Target, prefoldin subunit beta: MQSENQVTSMNANNDIAEALKAVAQELQATLAQMQNVTTQLSELTITIDALSSQHPSKPVYRAIGSLLLEVEDRESLKGDLGLTMNSFQEHMDRLSSKEKELREKYDALVRAYESQ

Starting binder, an 82-residue minibinder: SNNINLSEKQKKKIKKILKFLKKIKKKMIESGIENPAEAMFELLENDDEDDDDIDDIYNVMFQVNDLDDIEKLIKELEKILN

In silico complex, binder last:
Amino acid sequence: MQSENQVTSMNANNDIAEALKAVAQELQATLAQMQNVTTQLSELTITIDALSSQHPSKPVYRAIGSLLLEVEDRESLKGDLGLTMNSFQEHMDRLSSKEKELREKYDALVRAYESQ
Amino acid sequence: SNNINLSEKQKKKIKKILKFLKKIKKKMIESGIENPAEAMFELLENDDEDDDDIDDIYNVMFQVNDLDDIEKLIKELEKILN
């Protein structure tokens, strides 16, 4: 009597549940990336502040793996760090937009699942 | 000269960084990406490589802003390994 309707409804619910899982996984990955970028922005800010306050006659070093190499032009380094910070902020803005879209998609899927 | 005495552990770290910089260079050229940070983010999203040295990668990426910087750093590291 409703056997075909029950199977069709179960398949539609299963499809929505699979979509919810996929969106949730992508949202979790996006949030993890946002946290990483936030940490790096904080480190960049601290580094720029430290570089700006360092005594001009004291050497400044840059890290490459386990090596410390003396910086010949600290004003160039400061400029480079500022550009890097802008790049990371731009990526953060893209991640924030993606997070918003994923949350809206997730909410829509929840509403669809609940209306089954 | 380039007579820095490196431990085998230090050489391994620098070789990993060098490998990553070469991936960045390739990505920038092939995709027309002018910003090394953008190329890095695309590689990190799609790459399942070991991330034990991720902080080392970020520190190096803080030092480069264009392809010329990438190429100069690659040359510098190759010189240090020799």

The site spans two helical stretches of the target, Q33 to E43 and L77 to L95, and a strand-and-loop segment from R62 to V71. Binder helices 2 and 3 lie against the target helices, gathering around the target's F88. Binder helices 1 and 4 cover the target's I64 and L67, while binder Q63 and N65, in a loop, make polar contacts.

All structures and binding outcomes here are computed, and none is measured. Each mutant is built on the running best, which is at first the starting binder.

## Mutant 1: Q63H

With Q63H on the binder, predicted affinity decreases relative to the running best. Binder Q63 packs against the target's R62 and hydrogen-bonds to it and to the backbone of target A63. Histidine's rigid ring may not reach the same partners as a flexible amide, but the mutant has no reliable pose in which to check.

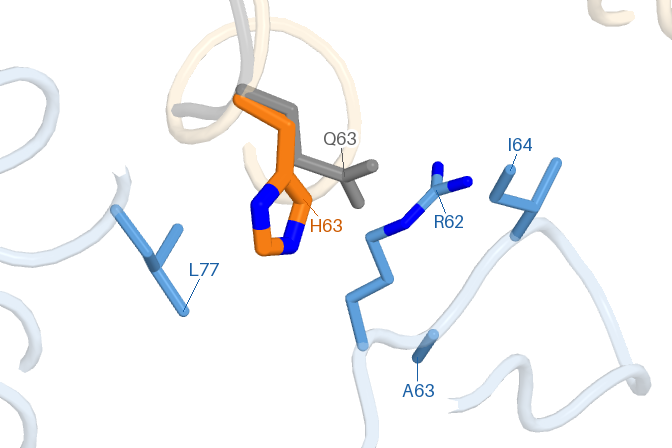
Q63H laid onto the earlier pose by target R62, A63, I64 and L77, with the old side chain gray, the new one orange and target residues blue. These views use one predicted model apiece and draw its polar contacts as dashes; the text goes by what most predictions agree on, which may be fewer bonds.

## Mutant 2: Y58F+F62G

Y58F+F62G, compared with the running best, produces looser predicted binding. In helix 3, Y58 hydrogen-bonds to target N36 and packs on N36, Q40 and F88, while F62 rests against target Q40, L44, L81, T84 and F88. The mutant loses a hydroxyl and a whole ring, and glycine tends to loosen helices. Its placement is uncertain, and either mutation could be responsible.

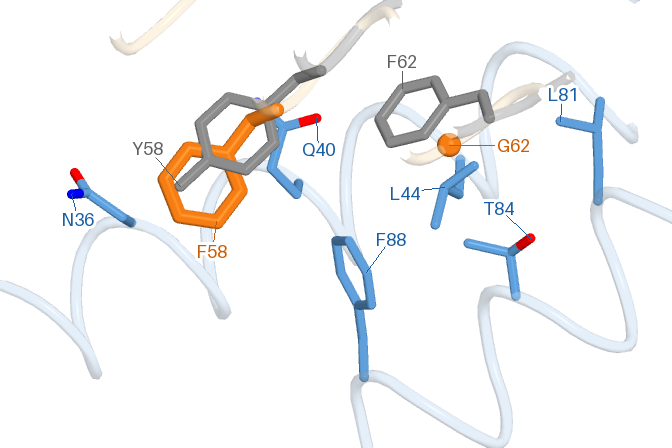
Y58F+F62G with target N36, Q40, L44, L81, T84 and F88.

## Mutant 3: Y58H

When Y58H is introduced, predicted binding declines sharply. No trustworthy pose emerges, but this single mutation shows that position 58 matters. Histidine is smaller and more polar than tyrosine, and probably covers the target's Q40 and F88 less well.

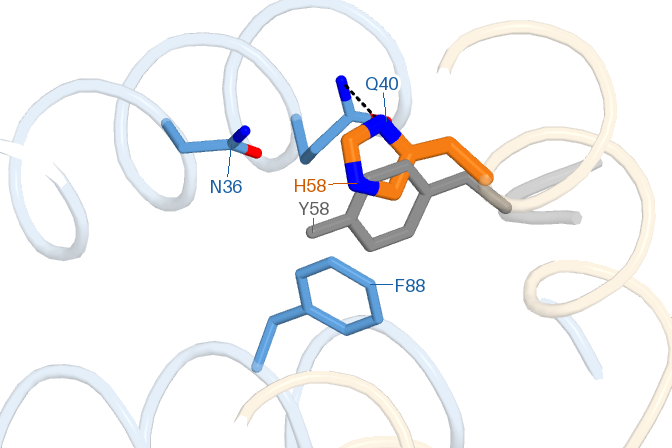
Y58H beside target N36, Q40 and F88.

## Mutant 4: F41R+D55P+N65H

The expected effect of F41R+D55P+N65H on affinity is strongly detrimental. Binder F41 packs on target V37, F88 and H91, D55 grazes target Q40, and N65 hydrogen-bonds to target D80 while touching L83. A charge in a largely nonpolar contact, a proline in helix 3 and a ring in place of an amide are all plausible causes. The mutant cannot be placed with confidence.

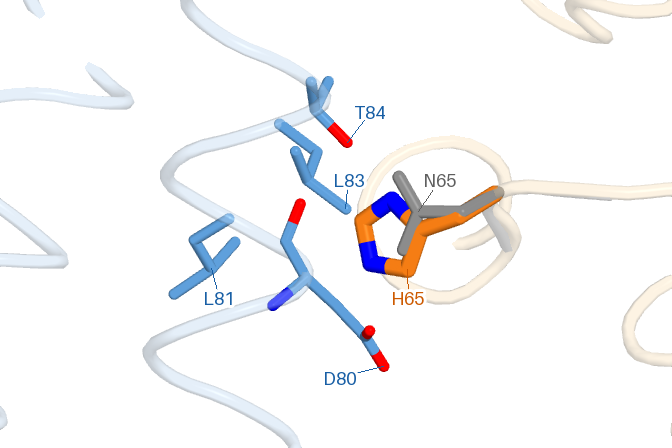
N65H laid onto the earlier pose near target D80, L81, L83 and T84.

## Mutant 5: N35Q+D56H

When it comes to N35Q+D56H, modelled binding gets much worse. Binder N35 hydrogen-bonds from a loop to target S87, whereas D56 only brushes target G65. A longer amide might overshoot the serine, but without a dependable pose or separate mutants, that remains a guess.

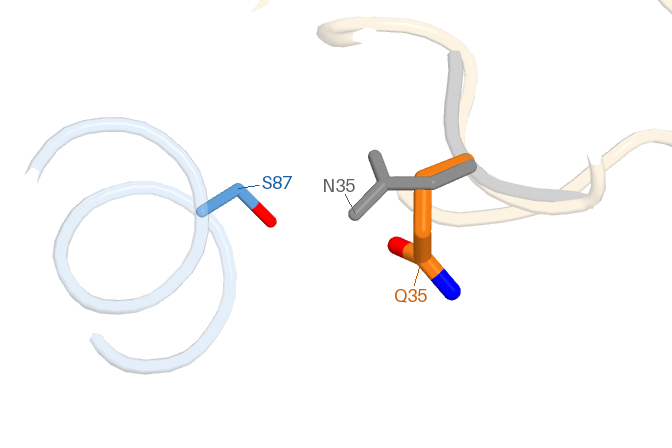
N35Q laid onto the earlier pose next to target S87.

## Mutant 6: F62L+N65Q

For predicted binding, F62L+N65Q is harmful. Leucine keeps position 62 bulky and hydrophobic, but its branched shape may fit poorly where the flat ring meets target L81, T84 and F88. Glutamine lengthens the amide facing target D80. The pose is too uncertain to show what either does.

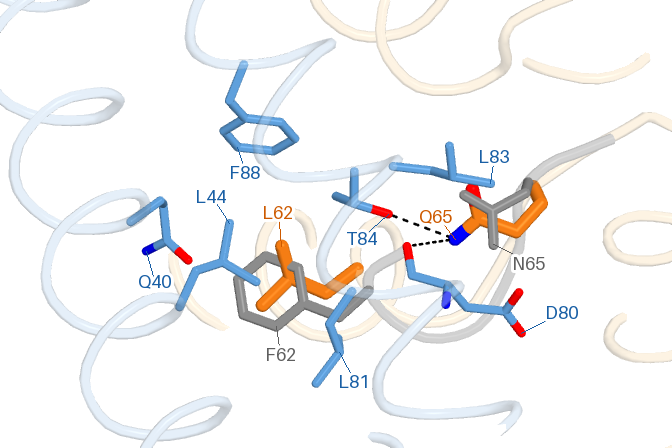
F62L+N65Q with target Q40, L44, D80, L81, L83, T84 and F88.

## Mutant 7: F62A+N65Q

With F62A+N65Q on the binder, predicted affinity increases relative to the running best. Binder A62 gives up the ring's packing, and its backbone now hydrogen-bonds to target T84. Binder Q65 still packs on target D80 and L83, and hydrogen-bonds to T84 and the D80 backbone.

Only position 62 differs from mutant 6, so alanine is favored over leucine in this pairing. Perhaps it lets the backbone approach T84 while supporting the helix better than glycine would. Both mutations enter the running best.

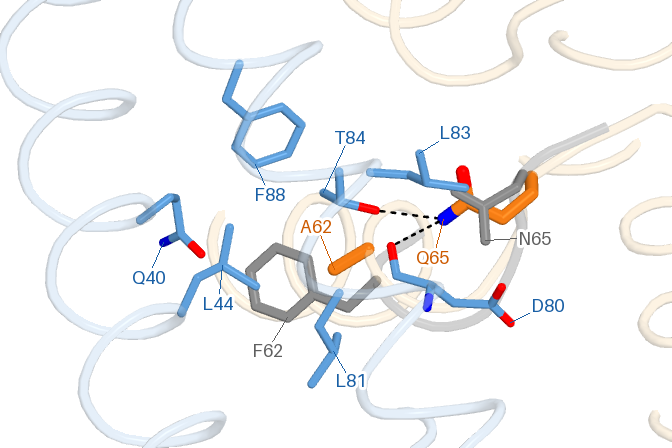
F62A+N65Q with target Q40, L44, D80, L81, L83, T84 and F88.

## Mutant 8: L73W

L73W produces much looser predicted binding than the running best. In helix 4, L73 lightly touches target R62 and I64. Tryptophan packs on target I64 and L69, but binder Q63 loses its hydrogen bonds to target R62 and the A63 backbone. The large ring seems to gain its contacts by disturbing the fit nearby.

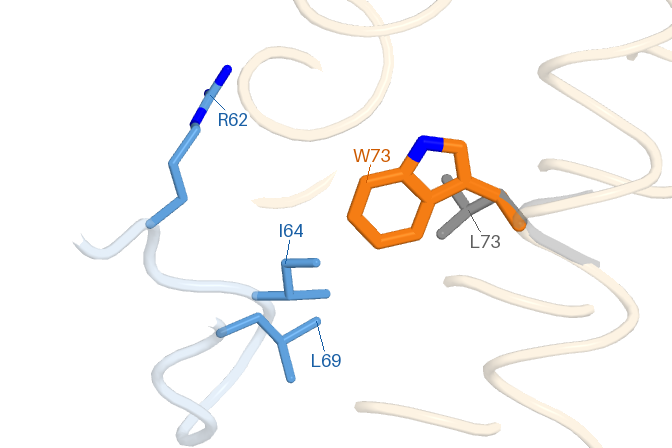
L73W against target R62, I64 and L69.

## Mutant 9: K13A+F41L+D56N

When K13A+F41L+D56N is introduced, predicted binding declines steeply, and the binder adopts a different pose. Binder positions 13 and 56 both lose touch with target G65. L41 keeps contact with target H91 but trades V37 and F88 for E90. Losing the aromatic contact with F88 may unseat helix 2, though the other mutations could contribute.

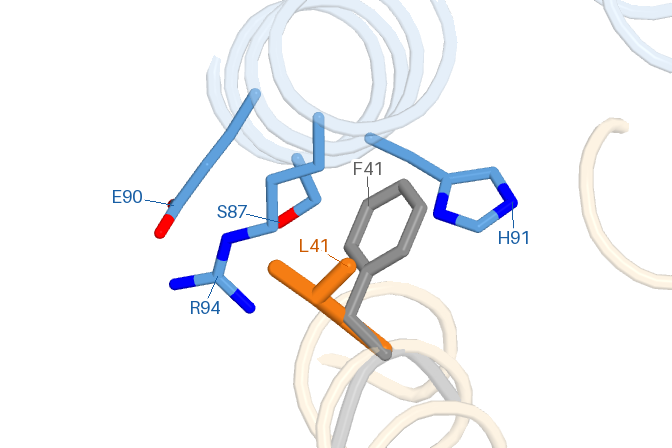
F41L near target S87, E90, H91 and R94, with the old binder laid onto the new pose.

## Mutant 10: A37I+Y58L+Q63D

The computed effect of A37I+Y58L+Q63D on affinity is detrimental. Binder I37 adds target S87 to its contact with F88, while L58 keeps Q40 and F88 but no longer reaches N36. Binder D63 forms a salt bridge with target R62 and packs on target L77 and D80, replacing the glutamine's hydrogen bonds.

Binder E76 meanwhile loses its own salt bridge to R62, so the arginine has merely changed partners. New hydrogen bonds, from binder D55 to target Q40 and from the binder V60 backbone to R62, evidently do not compensate.

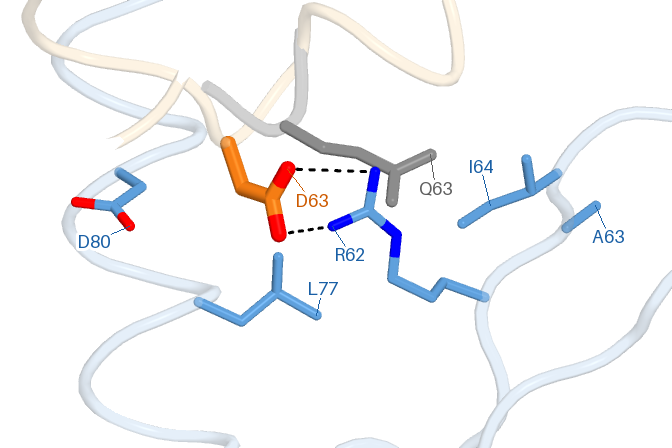
Q63D among target R62, A63, I64, L77 and D80.

## Mutant 11: M40F+Y58L

As for M40F+Y58L, predicted binding gets far worse. Binder M40 and Y58 both pack on target F88, so two sides of that contact change together. A stiff ring at 40 may crowd it and leucine at 58 may leave a gap, but no credible pose is available to confirm either.

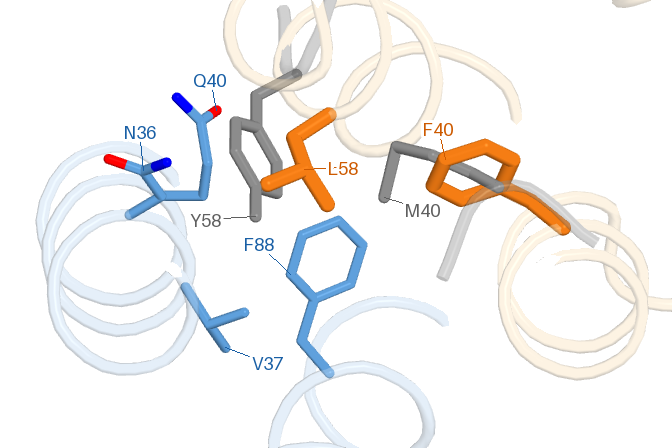
M40F+Y58L with target N36, V37, Q40 and F88.

## Mutant 12: L77V

For predicted binding, L77V is beneficial. Binder position 77, in helix 4, packs on target I64 both before and after. The new contacts appear elsewhere, with binder I4 on target L67 and binder D56 on target G65. The shorter side chain may let the binder settle against this segment, although the contacts do not establish the cause. V77 is carried forward.

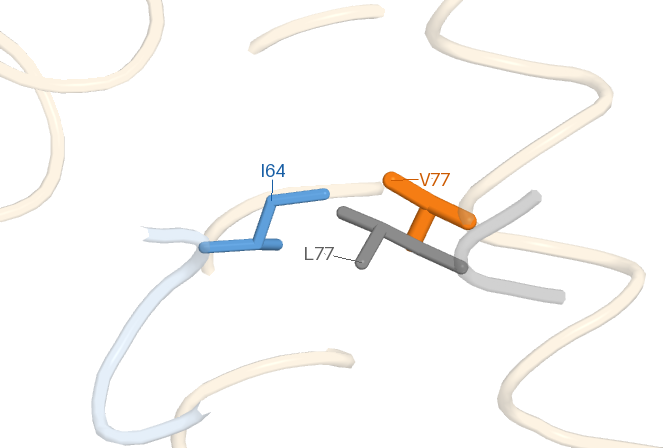
L77V beside target I64.

## Mutant 13: Q65S

With Q65S on the binder, predicted affinity falls greatly relative to the running best. Serine still touches target D80 and L83 and hydrogen-bonds to D80, but it lacks glutamine's bonds to T84 and the D80 backbone. It is probably too short to span them.

The surroundings adjust: binder A62 meets target L44, and the binder V64 backbone bonds to T84. However, binder Q63 loses its bond to target R62, and binder D69 comes close to the like-charged target D80.

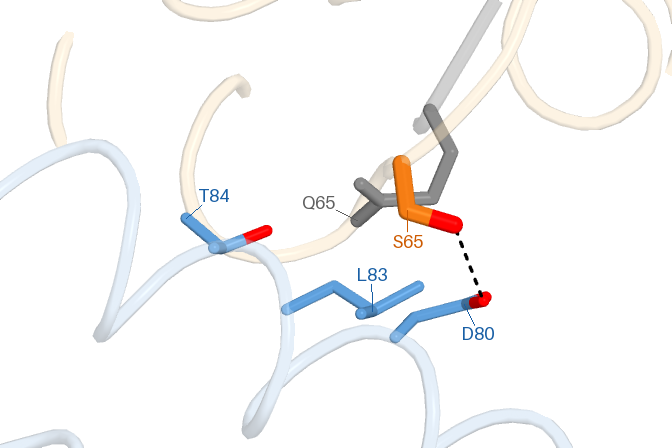
Q65S with target D80, L83 and T84.

## Mutant 14: K13Q+E45K+L73I

K13Q+E45K+L73I produces far looser modelled binding than the running best. Binder position 13 still skims target G65 and S66, K45 loses the glutamate's contact with target Q33, and I73 packs more fully on target R62, I64 and L69.

The pose shifts. Binder N35 gains target L83 and T84, and F41 moves from target V37 toward S87, while binder I4 and D56 leave target L67 and G65. As in mutant 8, extra packing at 73 accompanies losses elsewhere, but here the cause is not isolated.

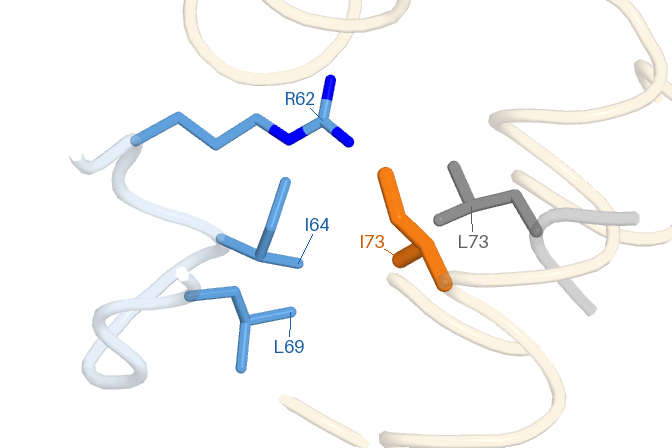
L73I against target R62, I64 and L69.

## Mutant 15: Y58M

When Y58M is introduced, expected binding declines markedly. Tyrosine in the running best packs on target Q40 and F88, whereas methionine touches N36 and Q40 and misses F88. Binder I80 gains target L69, but binder I4 and D56 lose their contacts. Together with Y58H, this suggests that position 58 needs a large aromatic side chain against F88.

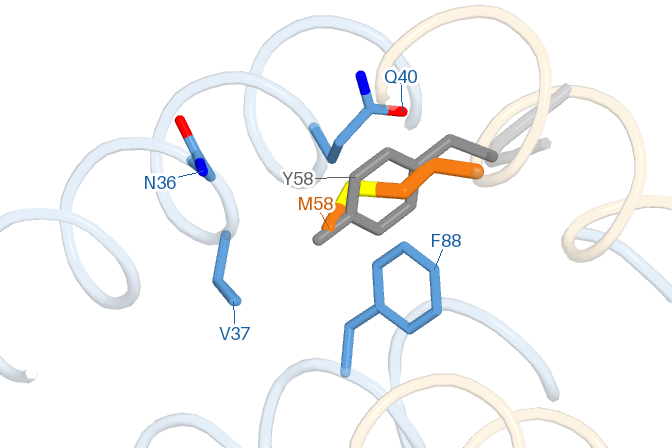
Y58M near target N36, V37, Q40 and F88.

## Mutant 16: A37H+D55R+K75A

The predicted effect of A37H+D55R+K75A on affinity is beneficial. In helix 2, A37 touches target F88; histidine instead packs on T84 and S87 and hydrogen-bonds to S87, a polar ring suiting two hydroxyl-bearing residues. Binder R55 grazes target T39 and E43 rather than Q40, and its charge may complement E43. Binder position 75 has no lasting target contact in either form.

Binder F41 exchanges target V37 for S87, and D56 leaves target G65. Binder Q63 gives up its bond to target R62 and packs on target L77 and D80, so that bond is dispensable here. H37 makes the clearest new contacts, but the gain belongs to the set, and all three mutations are kept.

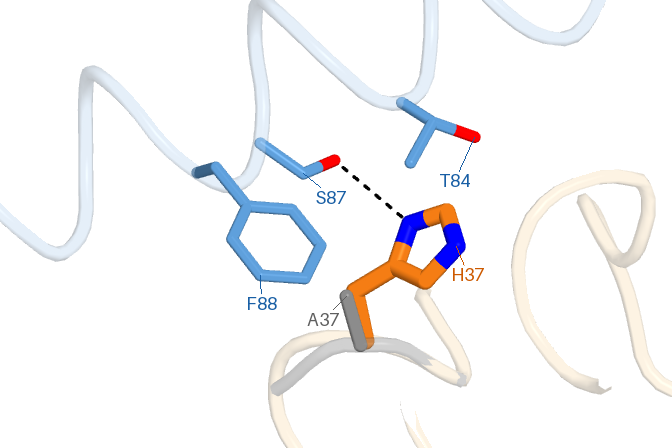
A37H with target T84, S87 and F88.

## Mutant 17: V60Y

When it comes to V60Y, predicted binding gets worse. Binder V60, in helix 3, packs on target I64. Tyrosine keeps that contact, adds target G65 and hydrogen-bonds to its backbone, while binder Q63 and Q65 gain packing on target R62 and D80, respectively. Yet binder I17 and V77 lose I64, and binder Q10 loses a hydrogen bond to target S66. The ring appears to push its neighbors off the target.

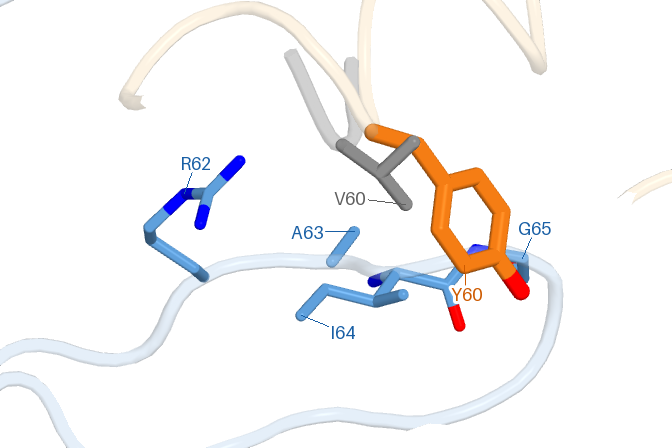
V60Y beside target R62, A63, I64 and G65.

## What the target wants

The best design overall is mutant 16, which carries A37H+D55R+F62A+N65Q+K75A+L77V. Its modelled interface is confident, and its predicted binding is far better than that of the starting binder.

Final binder: SNNINLSEKQKKKIKKILKFLKKIKKKMIESGIENPHEAMFELLENDDEDDDDIRDIYNVMAQVQDLDDIEKLIAEVEKILN

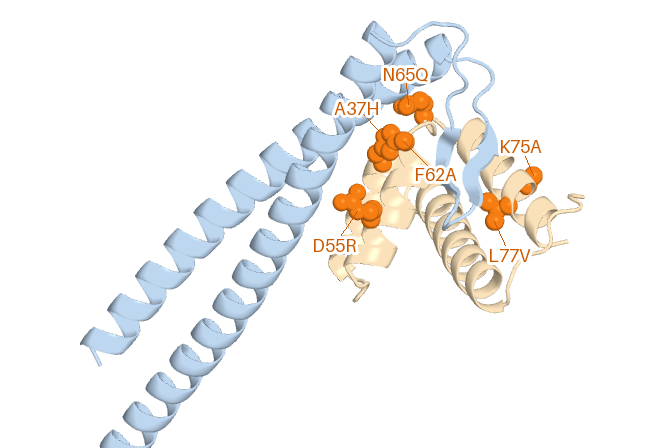
The whole final complex, with the target pale blue, the binder pale orange and side chains that differ from the start as orange spheres.

The predictions favor surrounding target F88 with binder M40, F41 and Y58. The evidence is strongest for tyrosine at 58, since 40 and 41 change only in combinations. Along target D80 to S87, they favor polar contacts: glutamine at binder position 65, paired with a small alanine at 62 whose backbone reaches T84. Binder N35 and H37 hydrogen-bond to S87, though neither is tested alone.

Around target I64, the predictions favor modest aliphatic side chains, namely binder I17, V60 and V77. Binder I4 and I80 cover target L67, and binder E76 pairs with target R62.

They disfavor large rings at binder positions 60 and 73, histidine or methionine at 58, histidine at 63 and a short serine at 65. On this target, a side chain that gains contacts of its own often does so while its neighbors lose theirs.